Designing a nanobody against 6,7-dimethyl-8-ribityllumazine synthase

The target is bacterial 6,7-dimethyl-8-ribityllumazine synthase: MSRFLIVEARFYDHLNDMLVAGARAALTAAGHQVDVITVPGALEIPGAIALADGAGDYDGYVGIGVVIRGETYHFEIVAGESARGIMALTMDGIAIGNGILTVENEQQALVRADPAQKDKGGEAAKAAIALLKLRERFGA

The starting nanobody, numbered sequentially along its chain, is: EVQLQASGGGLVQAGGSLRLSCAASRSISGALYMGWYRQAPGKQRELVASILSSGSIHYPDSVKGRFAISRDNAENTVYLQMNSLKPEDTAVYYCNTLFDGGRSFWGQGTQVTVSS

A model of the two together, with the target as the first chain:
């Protein structure tokens, strides 16, 4: 049994709820404890994970959010920098699953968030579990 | 090990109403997510209503204002009230339930046919 923290950014409440449900289901299926916190936006997810890991209360993390392309370059920055921030943390040995959807429209997000369809929240949780197992295997 | 029984489908004229039921073989009070889906021939299955353990409800634009999802924990049943039905609503309707611990269950489909 390990402790996981879901860090979510809620711009689309229903889509976030679906992603969190999928992630929670996958984590509890593996016998883990799950807490959830909310941050203002996807750009805050990597920093919140870093702060939580520094405090030492959690073994693994799932980042959850929905980024839908709009008119401006803002989408590219949020999608790219949130992913880059998570990647940097994983290269330091922090077990993180990236469940931040980066999509062109709401229908793409819905299919991916739905636990009965693509279940990207559940897939991100499984990725976090896999990284934690690898960290344990390699003594990190 | 959860059986979901969907019922209430049938033939109805445009503008009519139907109420679908999804009866579970055990308590649904612990369900994280419950949803109604439909699949027309040659099309992909699509979500038409969902209700989460929080009570949060979602409808896609194609059915918003016409369909209503509800749950009755005492009867272990989820309902879909479908009003102002259109020929485009013709499909096989399915229910799905996701429980804590990661198991997702599908009901058998019930056919809804809306004639013009």
């Amino acid at each position: 049994m390990s402790r996981f923290l879901i860090v979510e950014a809620r711009f689309y409440d229903h889509l976030n709820d679906m992603l969190v449900a999928g992630a929670r289901a996958a984590l509890t299926a593996a016998g883990h404890q799950v807490d959830v916190i909310t941050v203002p936006g996807a750009l805050e997810i990597p920093g919140a994970i870093a702060l939580a890991d520094g405090a030492g209360d959690y073994d693994g993390y799932v980042g959850i959010g929905v980024v839908i392309r709009g008119e401006t370059y803002h989408f590219e920055i949020v999608a790219g920098e949130s992913a880059r921030g998570i990647m940097a943390l994983t290269m330091d040995g922090i077990a993180i699953g990236n469940g931040i959807l980066t999509v062109e429209n709401e229908q793409q997000a819905l299919v991916r968030a739905d636990p009965a369809q693509k279940d990207k929240g559940g897939e991100a949780a499984k990725a976090a579990i896999a990284l934690l197992k690898l960290r344990e295997r390699f003594g990190a | 090990e959860v059986q979901l029984q969907a019922s209430g489908g049938g033939l109805v004229q445009a503008g009519g109403s139907l109420r679908l039921s999804c009866a579970a073989s055990r308590s649904i009070s612990g369900a994280l997510y419950m949803g109604w889906y439909r699949q027309a021939p040659g099309k992909q299955r699509e979500l038409v209503a969902s209700i989460l353990s929080s009570g949060s409800i979602h409808y896609p634009d194609s059915v918003k204002g016409r369909f209503a999802i509800s749950r009755d924990n005492a009867e272990n049943t989820v309902y879909l009230q479908m009003n102002s039905l259109k020929p485009e609503d013709t499909a096989v309707y399915y229910c799905n339930t996701l429980f804590d611990g990661g198991r997702s269950f599908w009901g058998q489909g019930t056919q809804v046919t809306v004639s013009s």

Every structure and outcome described here is a computational prediction, and none has been measured.

1. The first round changes the binder's leucine 52 to tyrosine, at a CDR2 position resting against the target's Asp17. The substitution is predicted to impair binding. Tyr52 touches the target's Asp17 and Met18, but the binder's Tyr33 loses its contacts with Met18, Asp114 and Pro115. The larger ring probably displaces that neighbour.

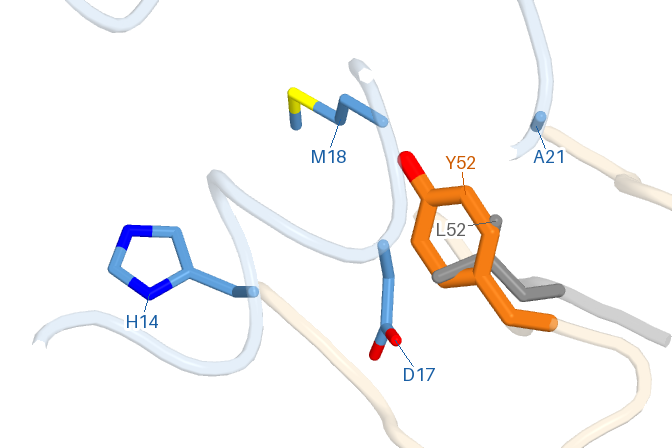
Leucine 52 to tyrosine near the target's His14, Asp17 and Met18, with the old side chain gray, the new one orange and target residues blue. Each close-up shows one of several predicted models, with close polar atoms joined by dashes; a bond that most other predictions lack is treated as absent in the text.

2. Also in CDR2, serine 50 to tyrosine replaces a hydrogen-bond partner of the target's His14. The result is a large predicted loss. Tyr50 bonds to the backbone of His14 and lies against Met18, so it makes contacts, but the space may suit only a small residue.

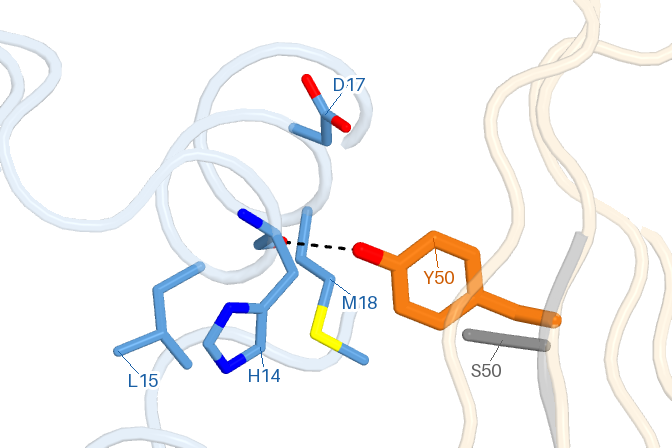
Serine 50 to tyrosine beside the target's His14 and Met18.

3. Leucine 52 to valine shortens the binder side chain that meets the target's Asp17. The variant is superior by the score and becomes the working design. Val52 still touches Asp17, while the binder's Leu32 gains contact with the target's Arg24 and Ser50 loses its bond to His14. A compact residue may let the nanobody settle better against this helix.

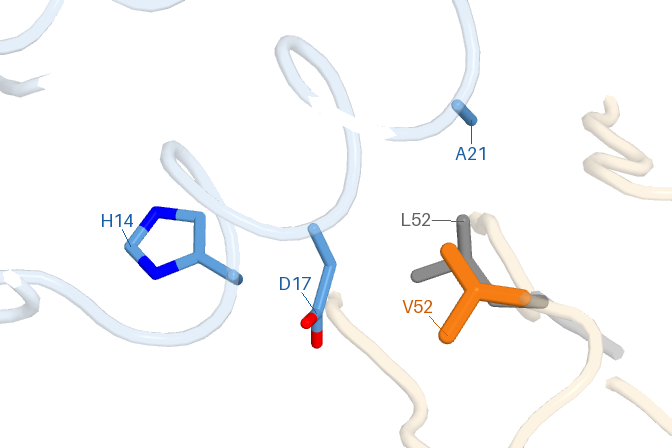
Leucine 52 to valine beside the target's Asp17.

4. This round combines valine 52 to histidine with glycine 102 to tryptophan in CDR3. The valine touches the target's Asp17, and the glycine grazes Ala25, Thr28 and Ala29. The pair is expected to hurt greatly, and the nanobody can no longer be placed reliably. Added bulk at either site could be responsible.

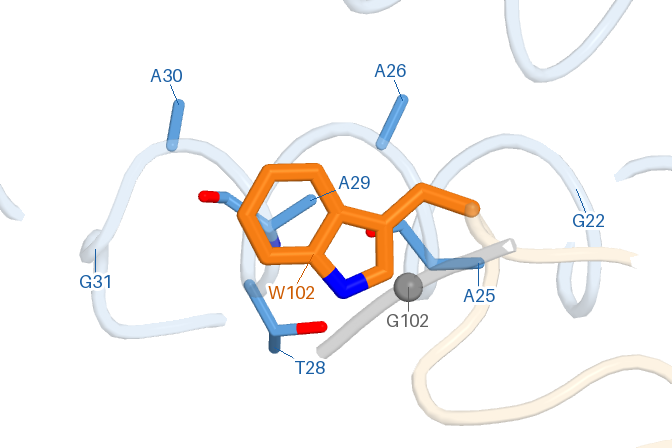
Glycine 102 to tryptophan, overlaid on the earlier pose, near the target's Ala25, Thr28 and Ala29.

5. Two CDR3 substitutions come together, leucine 98 to phenylalanine and phenylalanine 99 to histidine. Leu98 sits among the target's Ala21, Ala25 and Pro115, while Phe99 only brushes Ala25. The variant is far inferior by the score. Phe98 trades Ala21 for Gly22, and His99 stays peripheral. The binder's Ser50 and Ser56 gain hydrogen bonds to His14, but its Leu32, Asn96 and Asp100 lose packing. The ring may shift the interface, though the substitutions' effects cannot be separated.

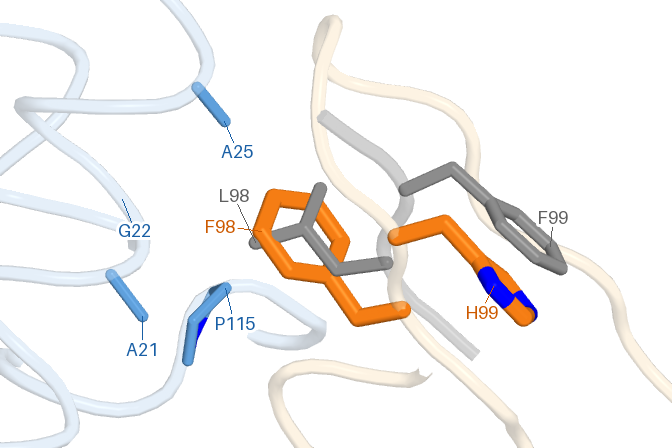
Leucine 98 to phenylalanine and phenylalanine 99 to histidine near the target's Ala21, Gly22, Ala25 and Pro115.

6. Leucine 98 to tryptophan alone alters the residue held between the target's Ala21, Ala25 and Pro115. A large predicted loss follows, with no dependable binding arrangement. The double ring is probably too big for this nonpolar recess.

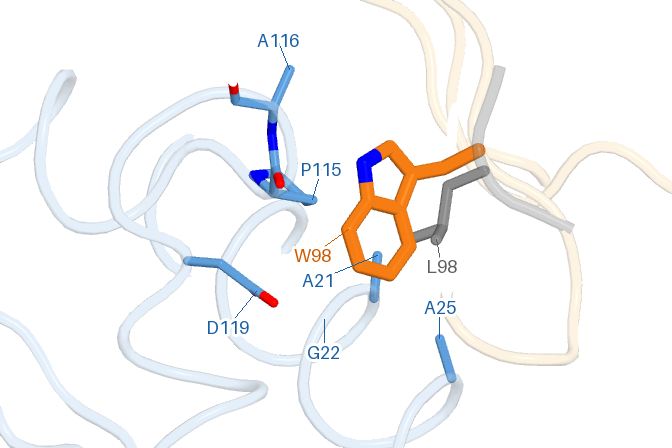
Leucine 98 to tryptophan near the target's Ala21, Ala25 and Pro115.

7. Leucine 98 to methionine puts an unbranched chain against the same three target residues. It is predicted to impair binding severely. Met98 keeps all three partners, and the binder's Ser56 gains a bond to Asp17 while Leu32 leaves Arg24. These contacts hardly explain so large a drop, but leucine's branched shape may matter as much as its hydrophobicity.

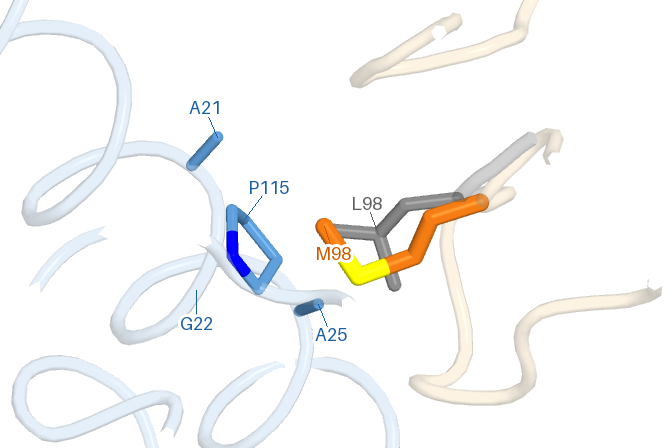
Leucine 98 to methionine among the target's Ala21, Ala25 and Pro115.

8. In CDR3, aspartate 100 to glycine removes a side chain that touches and hydrogen-bonds to the target's Thr28. This is expected to hurt. Gly100 bonds through its backbone to Thr28 and Ala29, but the binder's Gly101 loses its bond to Thr28. Three consecutive glycines may leave the loop too flexible.

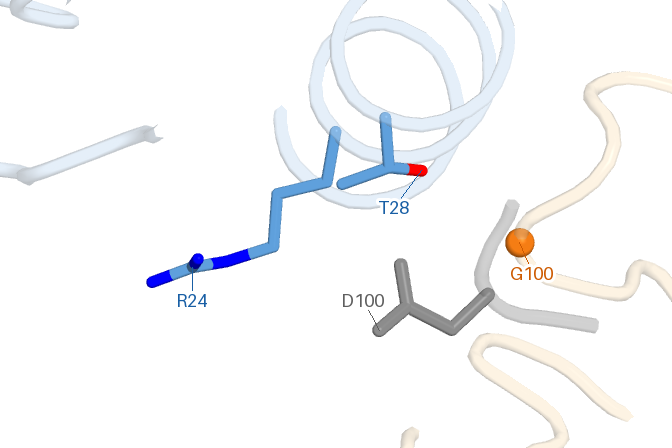
Aspartate 100 to glycine near the target's Arg24 and Thr28.

9. Serine 50 to tyrosine returns, now alongside Val52, where the serine makes only faint contact with the target's Met18. Again the variant is far inferior by the score. Tyr50 bonds to the His14 backbone and presses on His14, Asp17 and Met18, while the binder's Asn96 loses the target's Ala116. The ring may prop the two surfaces apart.

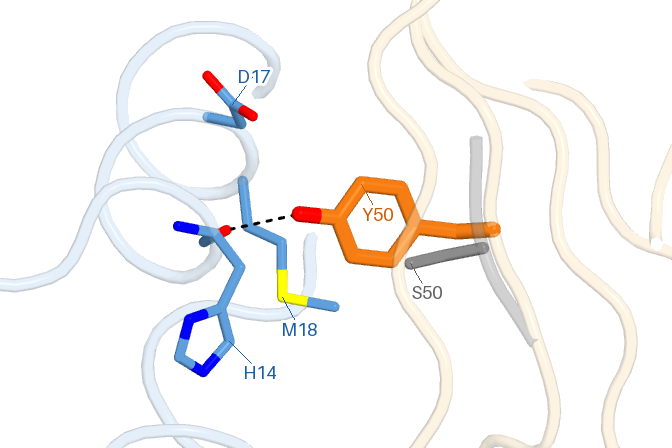
Serine 50 to tyrosine beside the target's His14, Asp17 and Met18.

10. Leucine 32 to glutamine, in CDR1, is paired with glycine 101 to alanine, in CDR3. The leucine lies on the target's Arg24 and Ala25, and the glycine's backbone bonds to Thr28. Predicted binding is essentially unchanged, so the working design stays. Gln32 keeps both partners and adds Ala21, while Ala101 just reaches Ala29. The binder's Asp100 moves from Thr28 to the Ala29 backbone, and Tyr33 loses its bond to Asp114. Gains and losses may cancel.

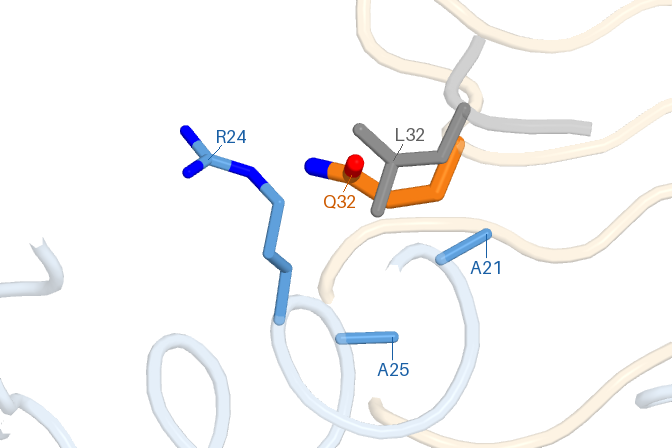
Leucine 32 to glutamine near the target's Ala21, Arg24 and Ala25.

11. This round joins serine 56 to glutamine with leucine 98 to serine. Ser56, in CDR2, scarcely meets the target's Asp17, whereas Leu98 fills the space by Ala21, Ala25 and Pro115. The combination brings a large predicted loss and leaves the nanobody's position uncertain. Emptying that nonpolar space is the likelier cause, although Gln56 is not tested alone.

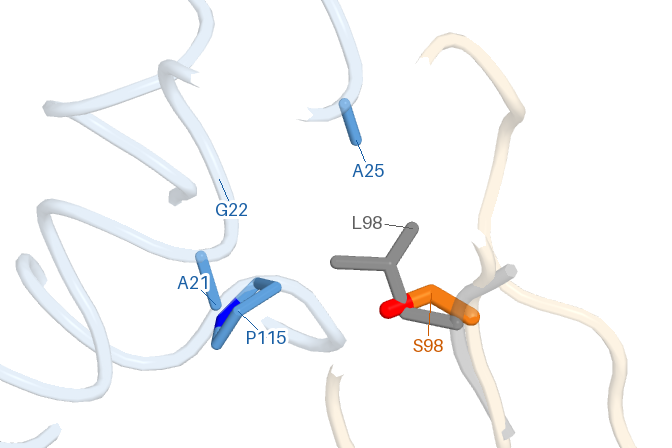
Leucine 98 to serine, overlaid on the earlier pose, near the target's Ala21, Ala25 and Pro115.

12. Tyrosine 33 to arginine replaces a CDR1 ring that rests on the target's Met18 and Pro115 and hydrogen-bonds to Asp114. It is expected to hurt badly, and no trustworthy pose emerges. Arginine could in principle pair with Asp114, but a flexible, charged chain probably cannot replace the ring's nonpolar packing.

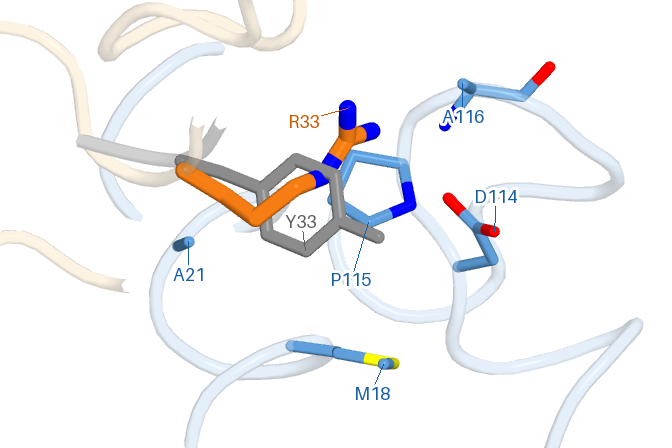
Tyrosine 33 to arginine, overlaid on the earlier pose, near the target's Met18, Asp114 and Pro115.

13. Glycine 101 to aspartate adds a side chain where the binder's backbone bonds to the target's Thr28. It is predicted to improve binding and enters the working design. Asp101 only skims Ala25 and Ala29, and the binder's Asp100 now holds Thr28 through its backbone instead of its side chain. The contacts do not explain the gain, which might reflect a better loop shape.

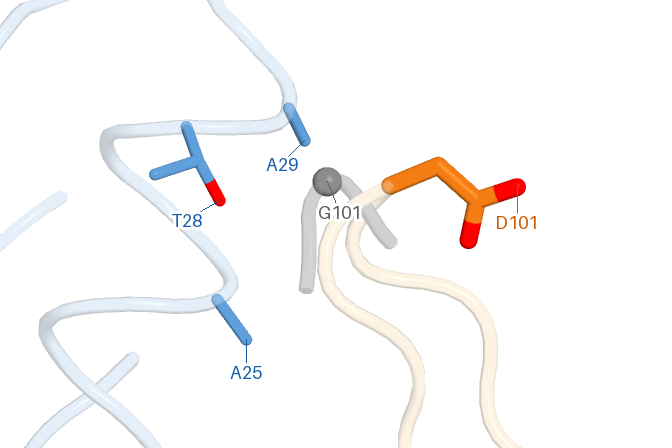
Glycine 101 to aspartate near the target's Ala25, Thr28 and Ala29.

14. Leucine 32 to aspartate places a negative charge at the position touching the target's Arg24 and Ala25. The variant is far inferior by the score. Asp32 forms no salt bridge with Arg24 and instead lies loosely near Val111 and Gln117, while the binder's Tyr33 loses Met18. The pose appears to shift, perhaps because this spot needs a longer, uncharged side chain.

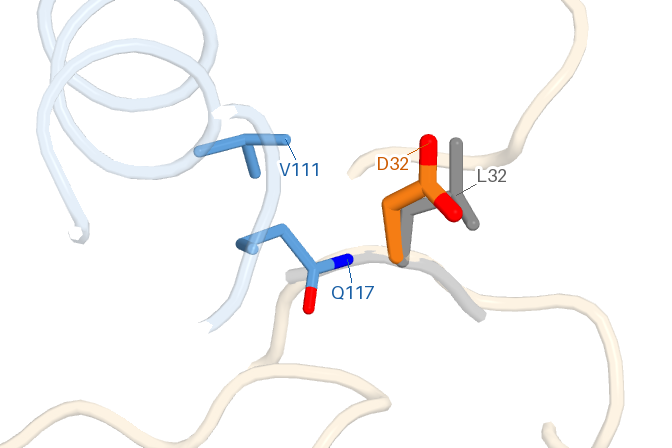
Leucine 32 to aspartate, with the old binder overlaid on the new pose, near the target's Val111 and Gln117.

15. Tyrosine 33 to tryptophan enlarges the ring that contacts the target's Met18, Pro115 and Asp114. The score is about level, and the working design keeps tyrosine. Trp33 retains Met18 and Pro115 without bonding to Asp114, which suggests that aromatic packing matters more than the hydrogen bond.

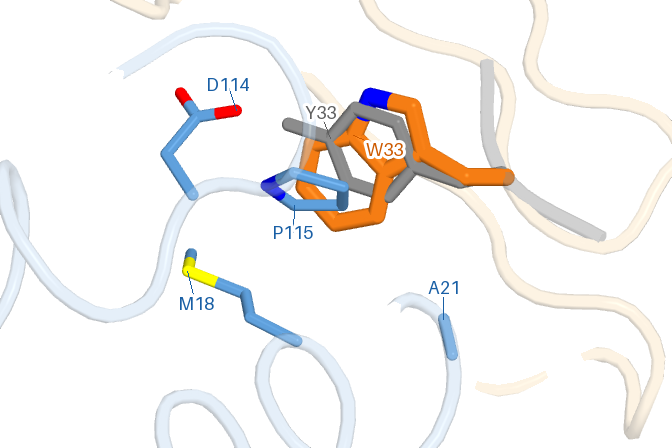
Tyrosine 33 to tryptophan near the target's Met18, Asp114 and Pro115.

16. Glycine 102 to isoleucine changes a CDR3 residue in light contact with the target's Ala25 and Ala29. This produces a large predicted loss. Ile102 finds no lasting partner. The binder's Arg103 gains a bond to the Pro115 backbone and a salt bridge with Asp119, and Leu98 regains Ala21, but Tyr33 loses Asp114. The loop may need glycine's small size or backbone freedom here.

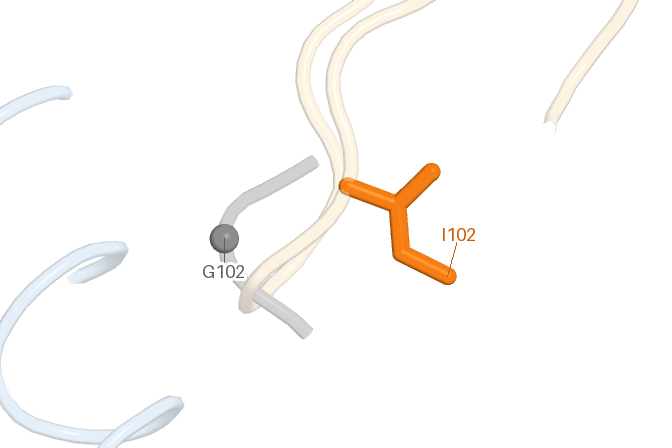
Glycine 102 to isoleucine, with the old binder overlaid on the new pose and no target residue close enough to draw.

17. Tyrosine 33 to phenylalanine comes with serine 53 to aspartate. Tyr33 contacts the target's Met18, Pro115 and Asp114, while Ser53, in CDR2, has no consistent partner. Together they give a predicted gain, and both are kept. Phe33 preserves the packing on Met18 and Pro115 without the Asp114 bond, and Asp53 forms a salt bridge with the target's Arg24. That charge pair is a plausible contributor, but neither substitution is tested alone.

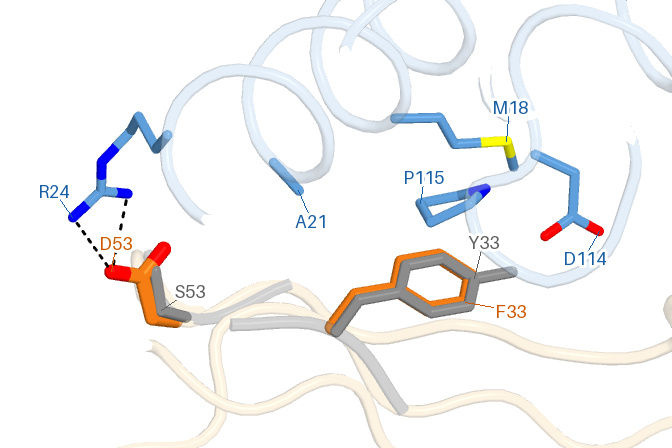
Tyrosine 33 to phenylalanine and serine 53 to aspartate near the target's Met18, Arg24 and Pro115.

The best design carries Phe33, Val52, Asp53 and Asp101. It is far superior to the starting nanobody by the score, and its interface is predicted with confidence.

Its sequence is: EVQLQASGGGLVQAGGSLRLSCAASRSISGALFMGWYRQAPGKQRELVASIVDSGSIHYPDSVKGRFAISRDNAENTVYLQMNSLKPEDTAVYYCNTLFDDGRSFWGQGTQVTVSS

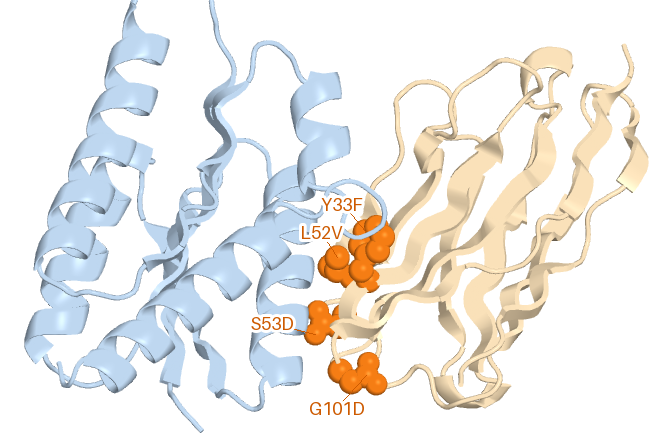
The final complex, with the target pale blue, the binder pale orange and the side chains that differ from the start as orange spheres.

For this target, the predictions favor a closely fitted nonpolar centre: the binder's Leu98 against the target's Ala25 and Pro115, and an aromatic ring at binder position 33 against Met18 and Pro115. Along the target's helix, they favor compact Val52 at Asp17, a small residue at 50, and uncharged Leu32 over Arg24 and Ala25. Aspartates suit the edges, with Asp53 pairing with Arg24, Asp100 holding Thr28 through its backbone, and Asp101 beside it. The binder's Tyr37, Asn96 and Trp106 cover the target's loop at Asp114 and Ala116, and its His58 meets His14, though none of these four is varied.

The predictions argue against bulky side chains at binder positions 50, 52 and 102, aspartate at 32, arginine at 33, glycine at 100, and replacing Leu98, even with a hydrophobic residue of similar size.